# Editing a minibinder against a Rhizobiaceae endonuclease

A methionine sits in a loop of this Rhizobiaceae endonuclease, its flexible, greasy side chain near a helix lined with leucines. That surface is the target site for a 63-residue minibinder with three helices. All structures here are predicted, and the outcomes are computed from their interfaces rather than measured.

Target sequence: MTLEKLSSPQSGTLGELLTVAKLNTLGLAAYISPEGAPGHDVIVVVGGQPKSIEVKTRQFLRRPTEITRWPVEMHKKGDADFFIFIELDLRTMAPTFYVLTNEQARAVHRNYEGGGNCYPPEVRKQIRPNDFSVLGSSIAVLES

Starting binder: MRRRRKDYTREDFERIVREIRGAEDEEQALYRALVEVLRVSDPDGPVSRAAKRQARRIIRRVF

Backbone model:
């Protein structure tokens, strides 16, 4: 069945929910940040410590190449510990997750007037699709 | 944005959970259910708190 695209608020909320669902399936305690609370979209417990995740979701009807960018702002401080970029296939309802550390996301982030972007080819150089290892392997030593 | 309609009944919720648990691919069934729940919100406005709450309830019940 061909589905119409979700609105931006709908797809953003869906991406956050899919992230929480997927992380819990993998055995990680994750939850959506309390409503009204400032901060980032999702919290995941890594090494006994709550870590923040910013989730950016884009959708496609035919081919992943319809997704040309994830618009994202990055600052000198206060950004999430991890970034998850989602490609949502509306025909199959199959999400593809790209899970990056803050450092990895910064390495691919391009800042332009009025905002910034992460581009799919550059993201794919940093991480394989559906590779959640940065949440498990990168937590052995935590420095705030 | 007005929130006068009920999004889902208790009967709808229980049906959705049962369908997910009975599906051969439970993960895909969950994703379809979440999309259904979120689509009841007005596409011109923010996702309603009720829709978000219902989606979280489905996730909690399935896991």
């Amino acid at each position: 069945m061909t589905l119409e695209k979700l609105s931006s608020p709908q797809s953003g909320t869906l991406g956050e929910l899919l992230t929480v669902a997927k992380l819990n399936t993998l055995g990680l305690a994750a939850y959506i940040s309390p409503e009204g609370a400032p901060g980032h979209d999702v919290i995941v417990v890594v090494g006994g410590q709550p870590k923040s995740i910013e989730v950016k979701t884009r959708q496609f009807l035919r081919r992943p190449t319809e997704i040309t960018r994830w618009p994202v702002e990055m600052h000198k401080k206060g950004d999430a510990d991890f970034f998850i970029f989602i490609e949502l296939d509306l025909r199959t309802m199959a999400p593809t997750f790209y899970v990056l550390t803050n450092e990895q996301a910064r390495a691919v982030h391009r800042n332009y007037e009025g905002g910034g972007n992460c581009y799919p080819p550059e993201v794919r150089k940093q991480i394989r699709p559906n590779d959640f290892s940065v949440l498990g392997s990168s937590i052995a030593v935590l420095e705030s | 944005m007005r929130r006068r309609r009920k999004d889902y009944t208790r009967e709808d919720f229980e049906r959705i959970v049962r369908e997910i648990r009975g599906a051969e691919d439970e993960e895909q069934a969950l994703y379809r259910a979440l999309v259904e729940v979120l689509r009841v919100s007005d596409p011109d406005g923010p996702v309603s708190r009720a829709a978000k709450r219902q989606a979280r309830r489905i996730i909690r019940r399935v896991f």

At the start, the binder's second helix lies across that methionine, M93, and the target's L14, L17 and L18. Its third helix also reaches L17, while binder E27 and R49 form salt bridges with target K22 and E35, respectively. Every edit is made to the binder, and each mutant is built on and compared with the best design so far.

1. What happens with A to W at position 55, where a third-helix alanine rests against target L17? Predicted affinity is far lower, and the edit is dropped. The mutant cannot be placed reliably on the target, probably because tryptophan needs much more room than a methyl group.

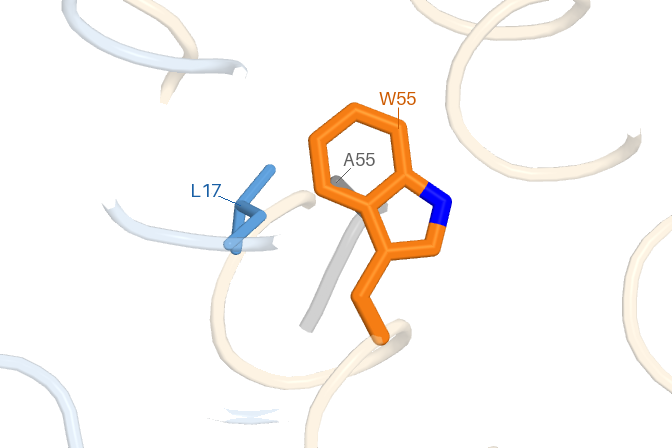
A to W at position 55, with the old side chain in gray, the new one in orange and target L17 in blue. These views use one predicted model apiece and draw its polar contacts as dashes; a bond that most other predictions lack is treated as absent in the text.

2. How about R to K at position 39, V to F at position 47 and F to N at position 63? Second-helix R39 hydrogen-bonds to the backbone of target E4 and touches L6. In the binder's loops, V47 meets target P9, Q10 and T13, and F63 meets A21 and T25. This mutant is a much poorer predicted binder, so the starting design stays. It has no dependable pose, and the loss cannot be assigned to any one edit.

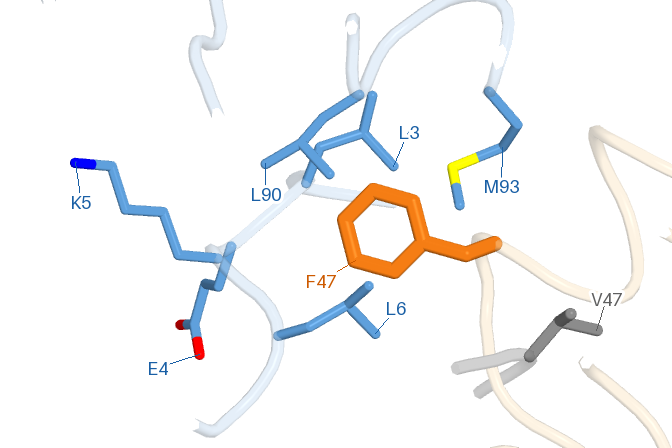
V to F at position 47, with the old binder overlaid on the new pose and target residues including E4, L6 and M93.

3. What does Y to F at position 31 do, where a second-helix tyrosine lies against target L18, M93 and P95? The modelled interaction gets much stronger, making this the best design so far. Phenylalanine keeps those partners and adds target L14, L88, L90 and A94, while nearby binder V35 shifts from L14 and M93 to L6. Losing the hydroxyl likely lets the ring settle deeper into a nonpolar pocket.

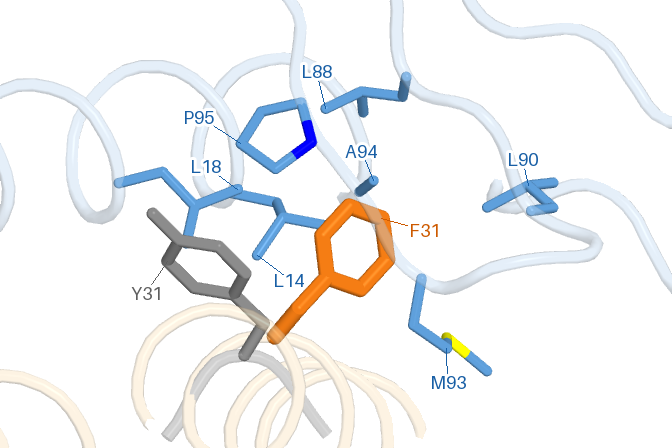
Y to F at position 31, among target L14, L18, L88, L90, M93, A94 and P95.

4. Does R to E at position 15 matter, reversing a first-helix charge that has no lasting target contact? Predicted affinity is about the same, and the edit is not kept. Binder R56 picks up target I32, but the glutamate itself finds no partner, which may be why either charge is tolerated.

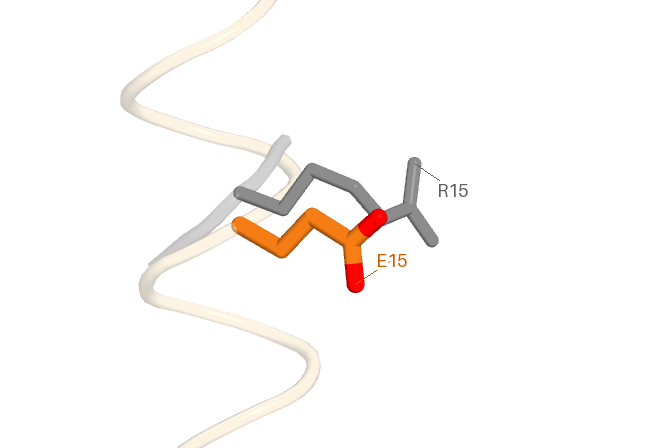
R to E at position 15, with no target residue near enough to show.

5. What follows from Q to L at position 28? This second-helix glutamine hydrogen-bonds to the backbone of target T92 and leans on M93. The mutant comes out far behind in the prediction and is set aside. No trustworthy pose emerges; leucine's side chain cannot make that hydrogen bond, which may help position the helix.

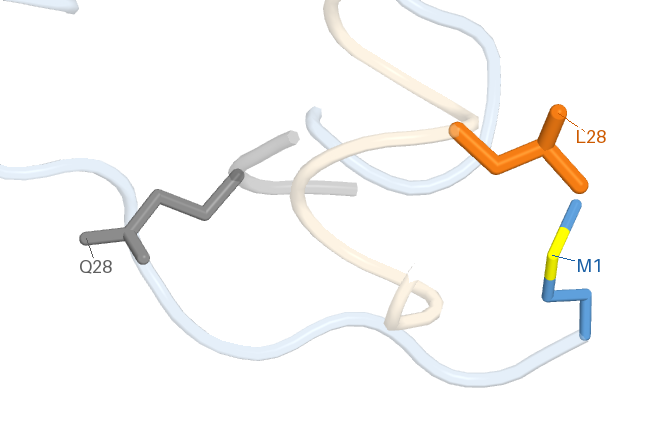
Q to L at position 28, with the old binder superimposed on the new pose and target M1 shown.

6. How does A to L at position 55 fare, replacing the alanine beside target L17? It is predicted to bind more weakly, so alanine stays. Leucine still touches L17 and binder R56 gains target I32, but the backbone hydrogen bond between binder S41 and target Q10 disappears. As with tryptophan, added bulk may disturb how the helices sit.

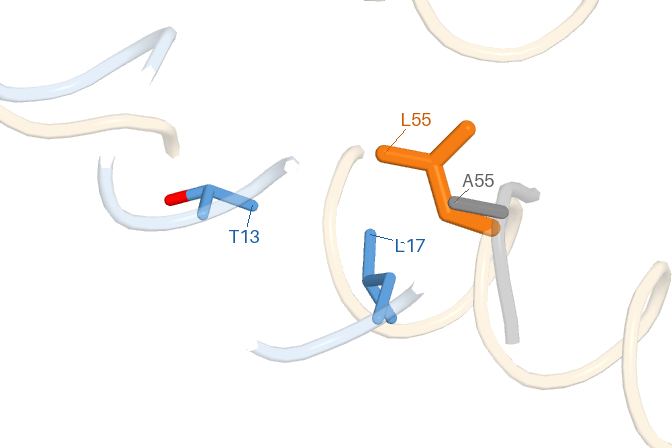
A to L at position 55, beside target T13 and L17.

7. What if the second helix takes F to V at position 31, R to F at position 32 and L to K at position 38? F31 fills the pocket, R32 only grazes target M1 and M93, and L38 covers T13, L14 and L17. The modelled interaction gets much weaker, and none of the edits is kept. The binder's placement becomes uncertain. Shrinking the pocket residue and putting a charge against leucines are both plausible causes, though this mutant cannot separate them.

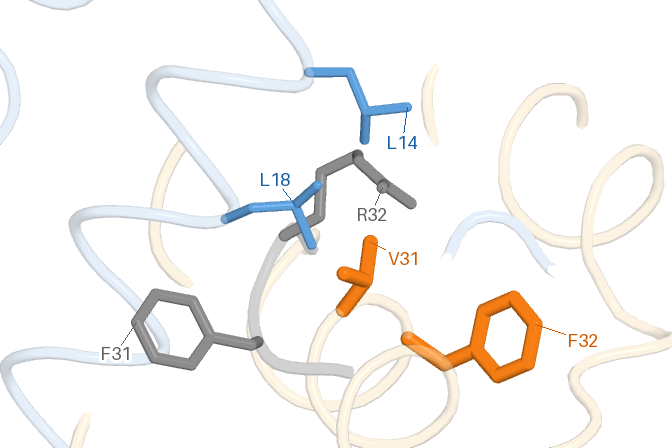
F to V at position 31 and R to F at position 32, with the old binder overlaid on the new pose and target L14 and L18.

8. What comes of pairing E to W at position 27 with F to L at position 31? In the best design so far, second-helix E27 touches target P95, at the edge of the pocket holding F31. The pair gives a poorer predicted binder and is dropped. Tryptophan spreads over target L18, A21, K22, P95 and F97, but leucine reaches only L18, M93 and P95. The added surface may not make up for a less well filled pocket.

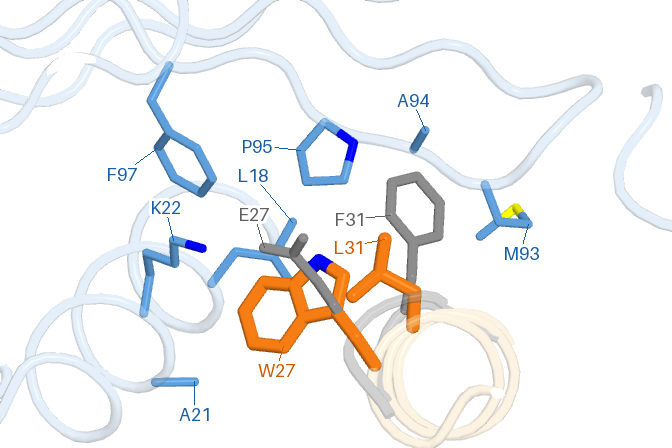
F to L at position 31 and E to W at position 27, with target residues including L18, K22, M93, P95 and F97.

9. How about Q to H at position 54 and I to V at position 59, both in the third helix? Q54 has no regular target partner, while I59 meets target L17 and A21. Predicted affinity is higher, and both edits carry forward. Valine keeps the same partners and histidine gains none, so the contacts do not explain the improvement.

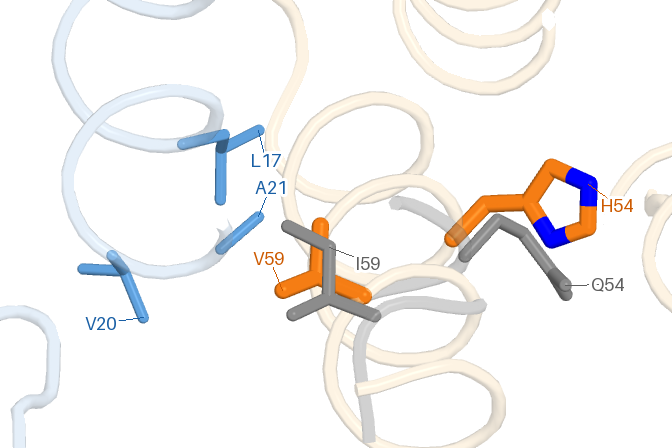
I to V at position 59 and Q to H at position 54, with target L17, V20 and A21.

10. What does A to G at position 55 do, now that the alanine only brushes target L17? The mutant is predicted to bind more tightly and becomes the best design so far. Glycine also just skims L17, but binder R56 now reaches that leucine and binder L38 settles against target Q10. Together with the tryptophan and leucine results, this suggests that less bulk here allows a closer fit.

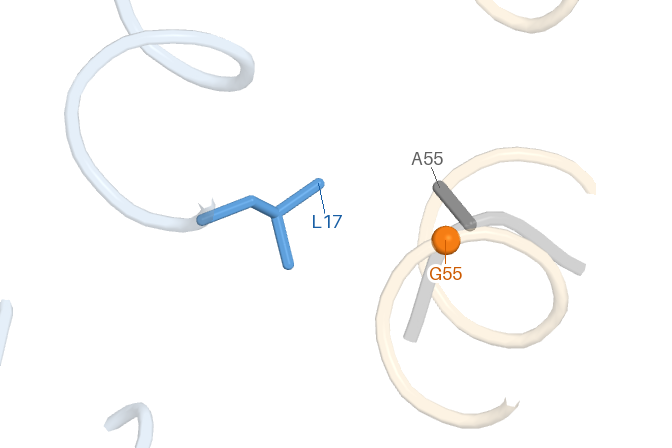
A to G at position 55, next to target L17.

11. What about P to S at position 46, a loop proline in glancing contact with target P9? Predicted affinity is much lower, so the edit is not adopted. Serine finds no stable partner, binder D42 replaces S41 in a backbone hydrogen bond with target Q10, and the newly gained L38 and R56 contacts vanish. The loop seems to rearrange, though that need not mean serine itself is a poor fit.

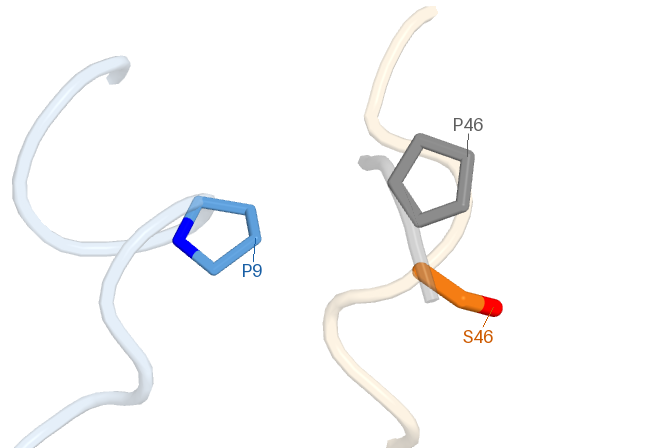
P to S at position 46, near target P9.

12. What happens when P to S at position 46 comes with R to K at position 21 and R to E at position 61? The proline grazes target P9, and the arginines, in the first and third helices, make no lasting target contact. The prediction comes out about level, leaving the best design so far in place. Binder D42 again takes over from S41 at target Q10, while G45 gains a backbone hydrogen bond with target S7 and V47 meets T13. These extra loop contacts may offset the loss seen with serine alone.

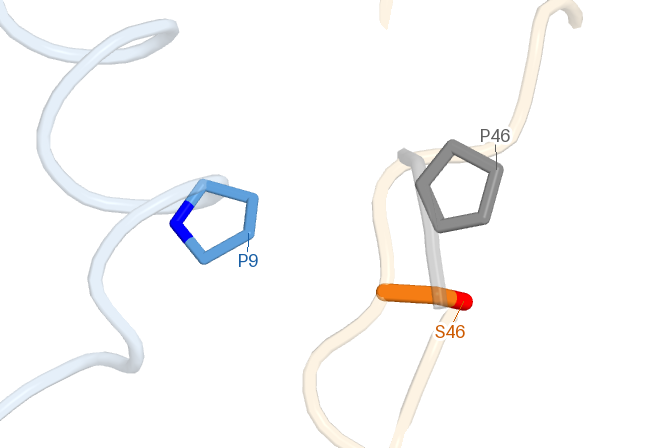
P to S at position 46 in the combined mutant, with target P9.

13. How does the binder take R to H at position 39, R to F at position 56 and F to K at position 63? R39 hydrogen-bonds to the backbone of target E4 and touches L6, R56 lies along L17 and I32, and F63 rests on A21. It is predicted to bind far more weakly, and the edits are discarded. No clear pose remains. Both mutants that replace R39 and F63 fare badly, but neither isolates a cause.

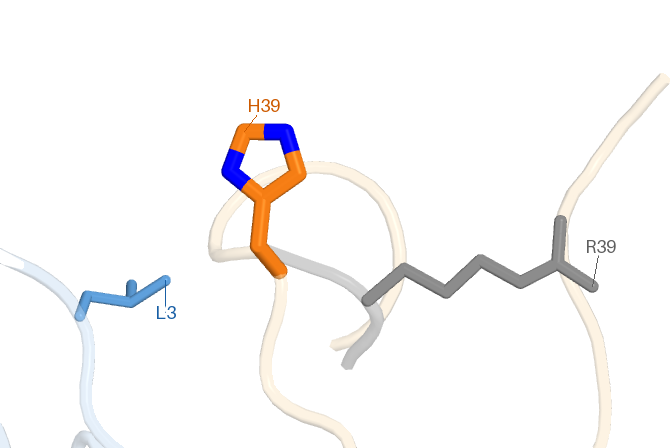
R to H at position 39, with the old binder superimposed on the new pose and target L3 shown.

14. What is the effect of F to D at position 31, where the ring sits among target L14, L18, L88, M93 and their neighbors? The mutant comes out far behind in the prediction, and phenylalanine stays. The binder has no reliable placement, likely because aspartate is too short for the pocket and its charge is costly to bury.

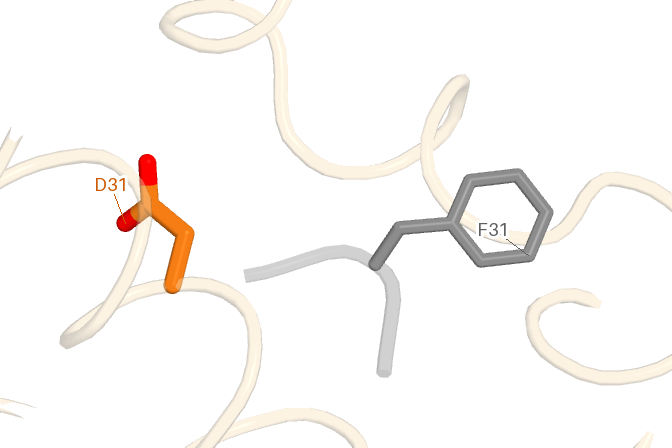
F to D at position 31, with the old binder overlaid on the new pose and no target residue close enough to draw.

15. Does D to I at position 7 make a difference, in a binder loop with no persistent target contact? The modelled interaction gets much weaker, so aspartate is retained. Isoleucine does not engage the target either, and the contacts offer no explanation.

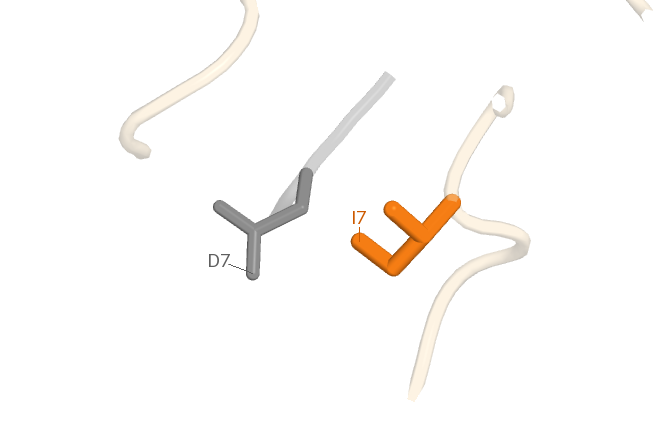
D to I at position 7, with the old binder superimposed on the new pose and no target residue within drawing range.

16. What results from F to L at position 13, E to P at position 26 and P to S at position 46? First-helix F13 and second-helix E26 have no regular target partners, and P46 lightly touches target P9. This is a better predicted binder, and all the edits are kept. Binder D42 and S46 make backbone hydrogen bonds with target Q10, G45 makes one with S7, and V47 meets T13, while the S41 bond to Q10 and the R56 contact with L17 are lost. Since serine alone fares badly, the companion edits may adjust the fold so that this loop fits.

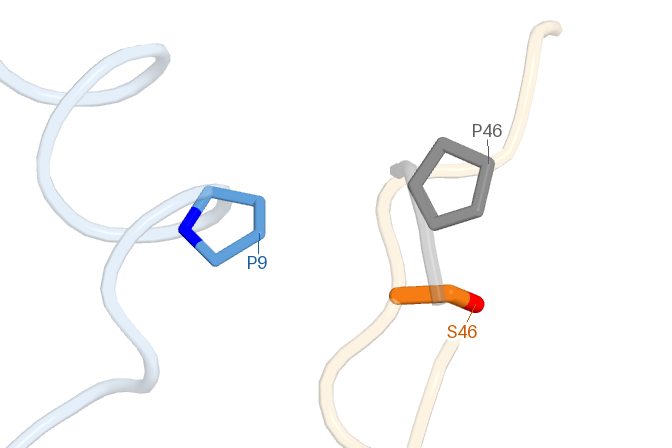
P to S at position 46, shown alongside target P9.

That last mutant is the best overall, with far higher predicted affinity than the start. It carries L13, P26, F31, S46, H54, G55 and V59.

Final binder: MRRRRKDYTREDLERIVREIRGAEDPEQALFRALVEVLRVSDPDGSVSRAAKRHGRRIVRRVF

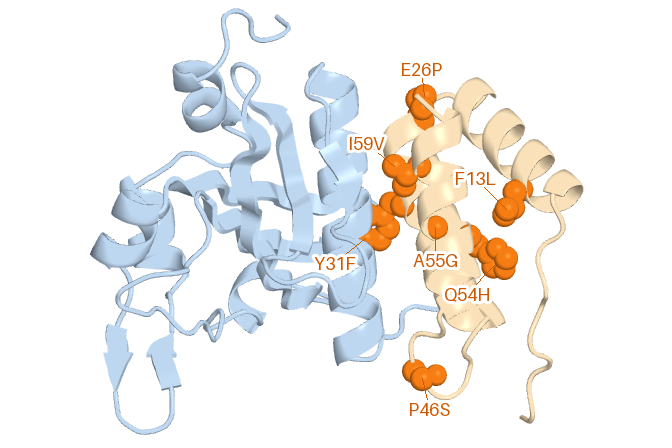
The final complex, with the target in pale blue, the binder in pale orange and side chains that differ from the start as orange spheres.

Against this target, the predictions most clearly favor phenylalanine at binder position 31, in the nonpolar pocket around target L14, L18, L88 and M93. They also prefer a hydrogen-bonding glutamine at 28, facing the backbone of target T92, and the smallest possible residue at 55, opposite target L17.

The best model surrounds these with nonpolar binder residues L30, L34, L38, V47, V59 and F63 along the target helix. Binder E27 and R49 supply salt bridges, R39 bonds to the target backbone, and the loop from 42 to 46 hydrogen-bonds with target S7 and Q10, although the worth of each contact is not isolated. The predictions disfavor bulk at 55, leucine at 28, a smaller or charged residue at 31, isoleucine at 7, and serine at 46 without accompanying edits.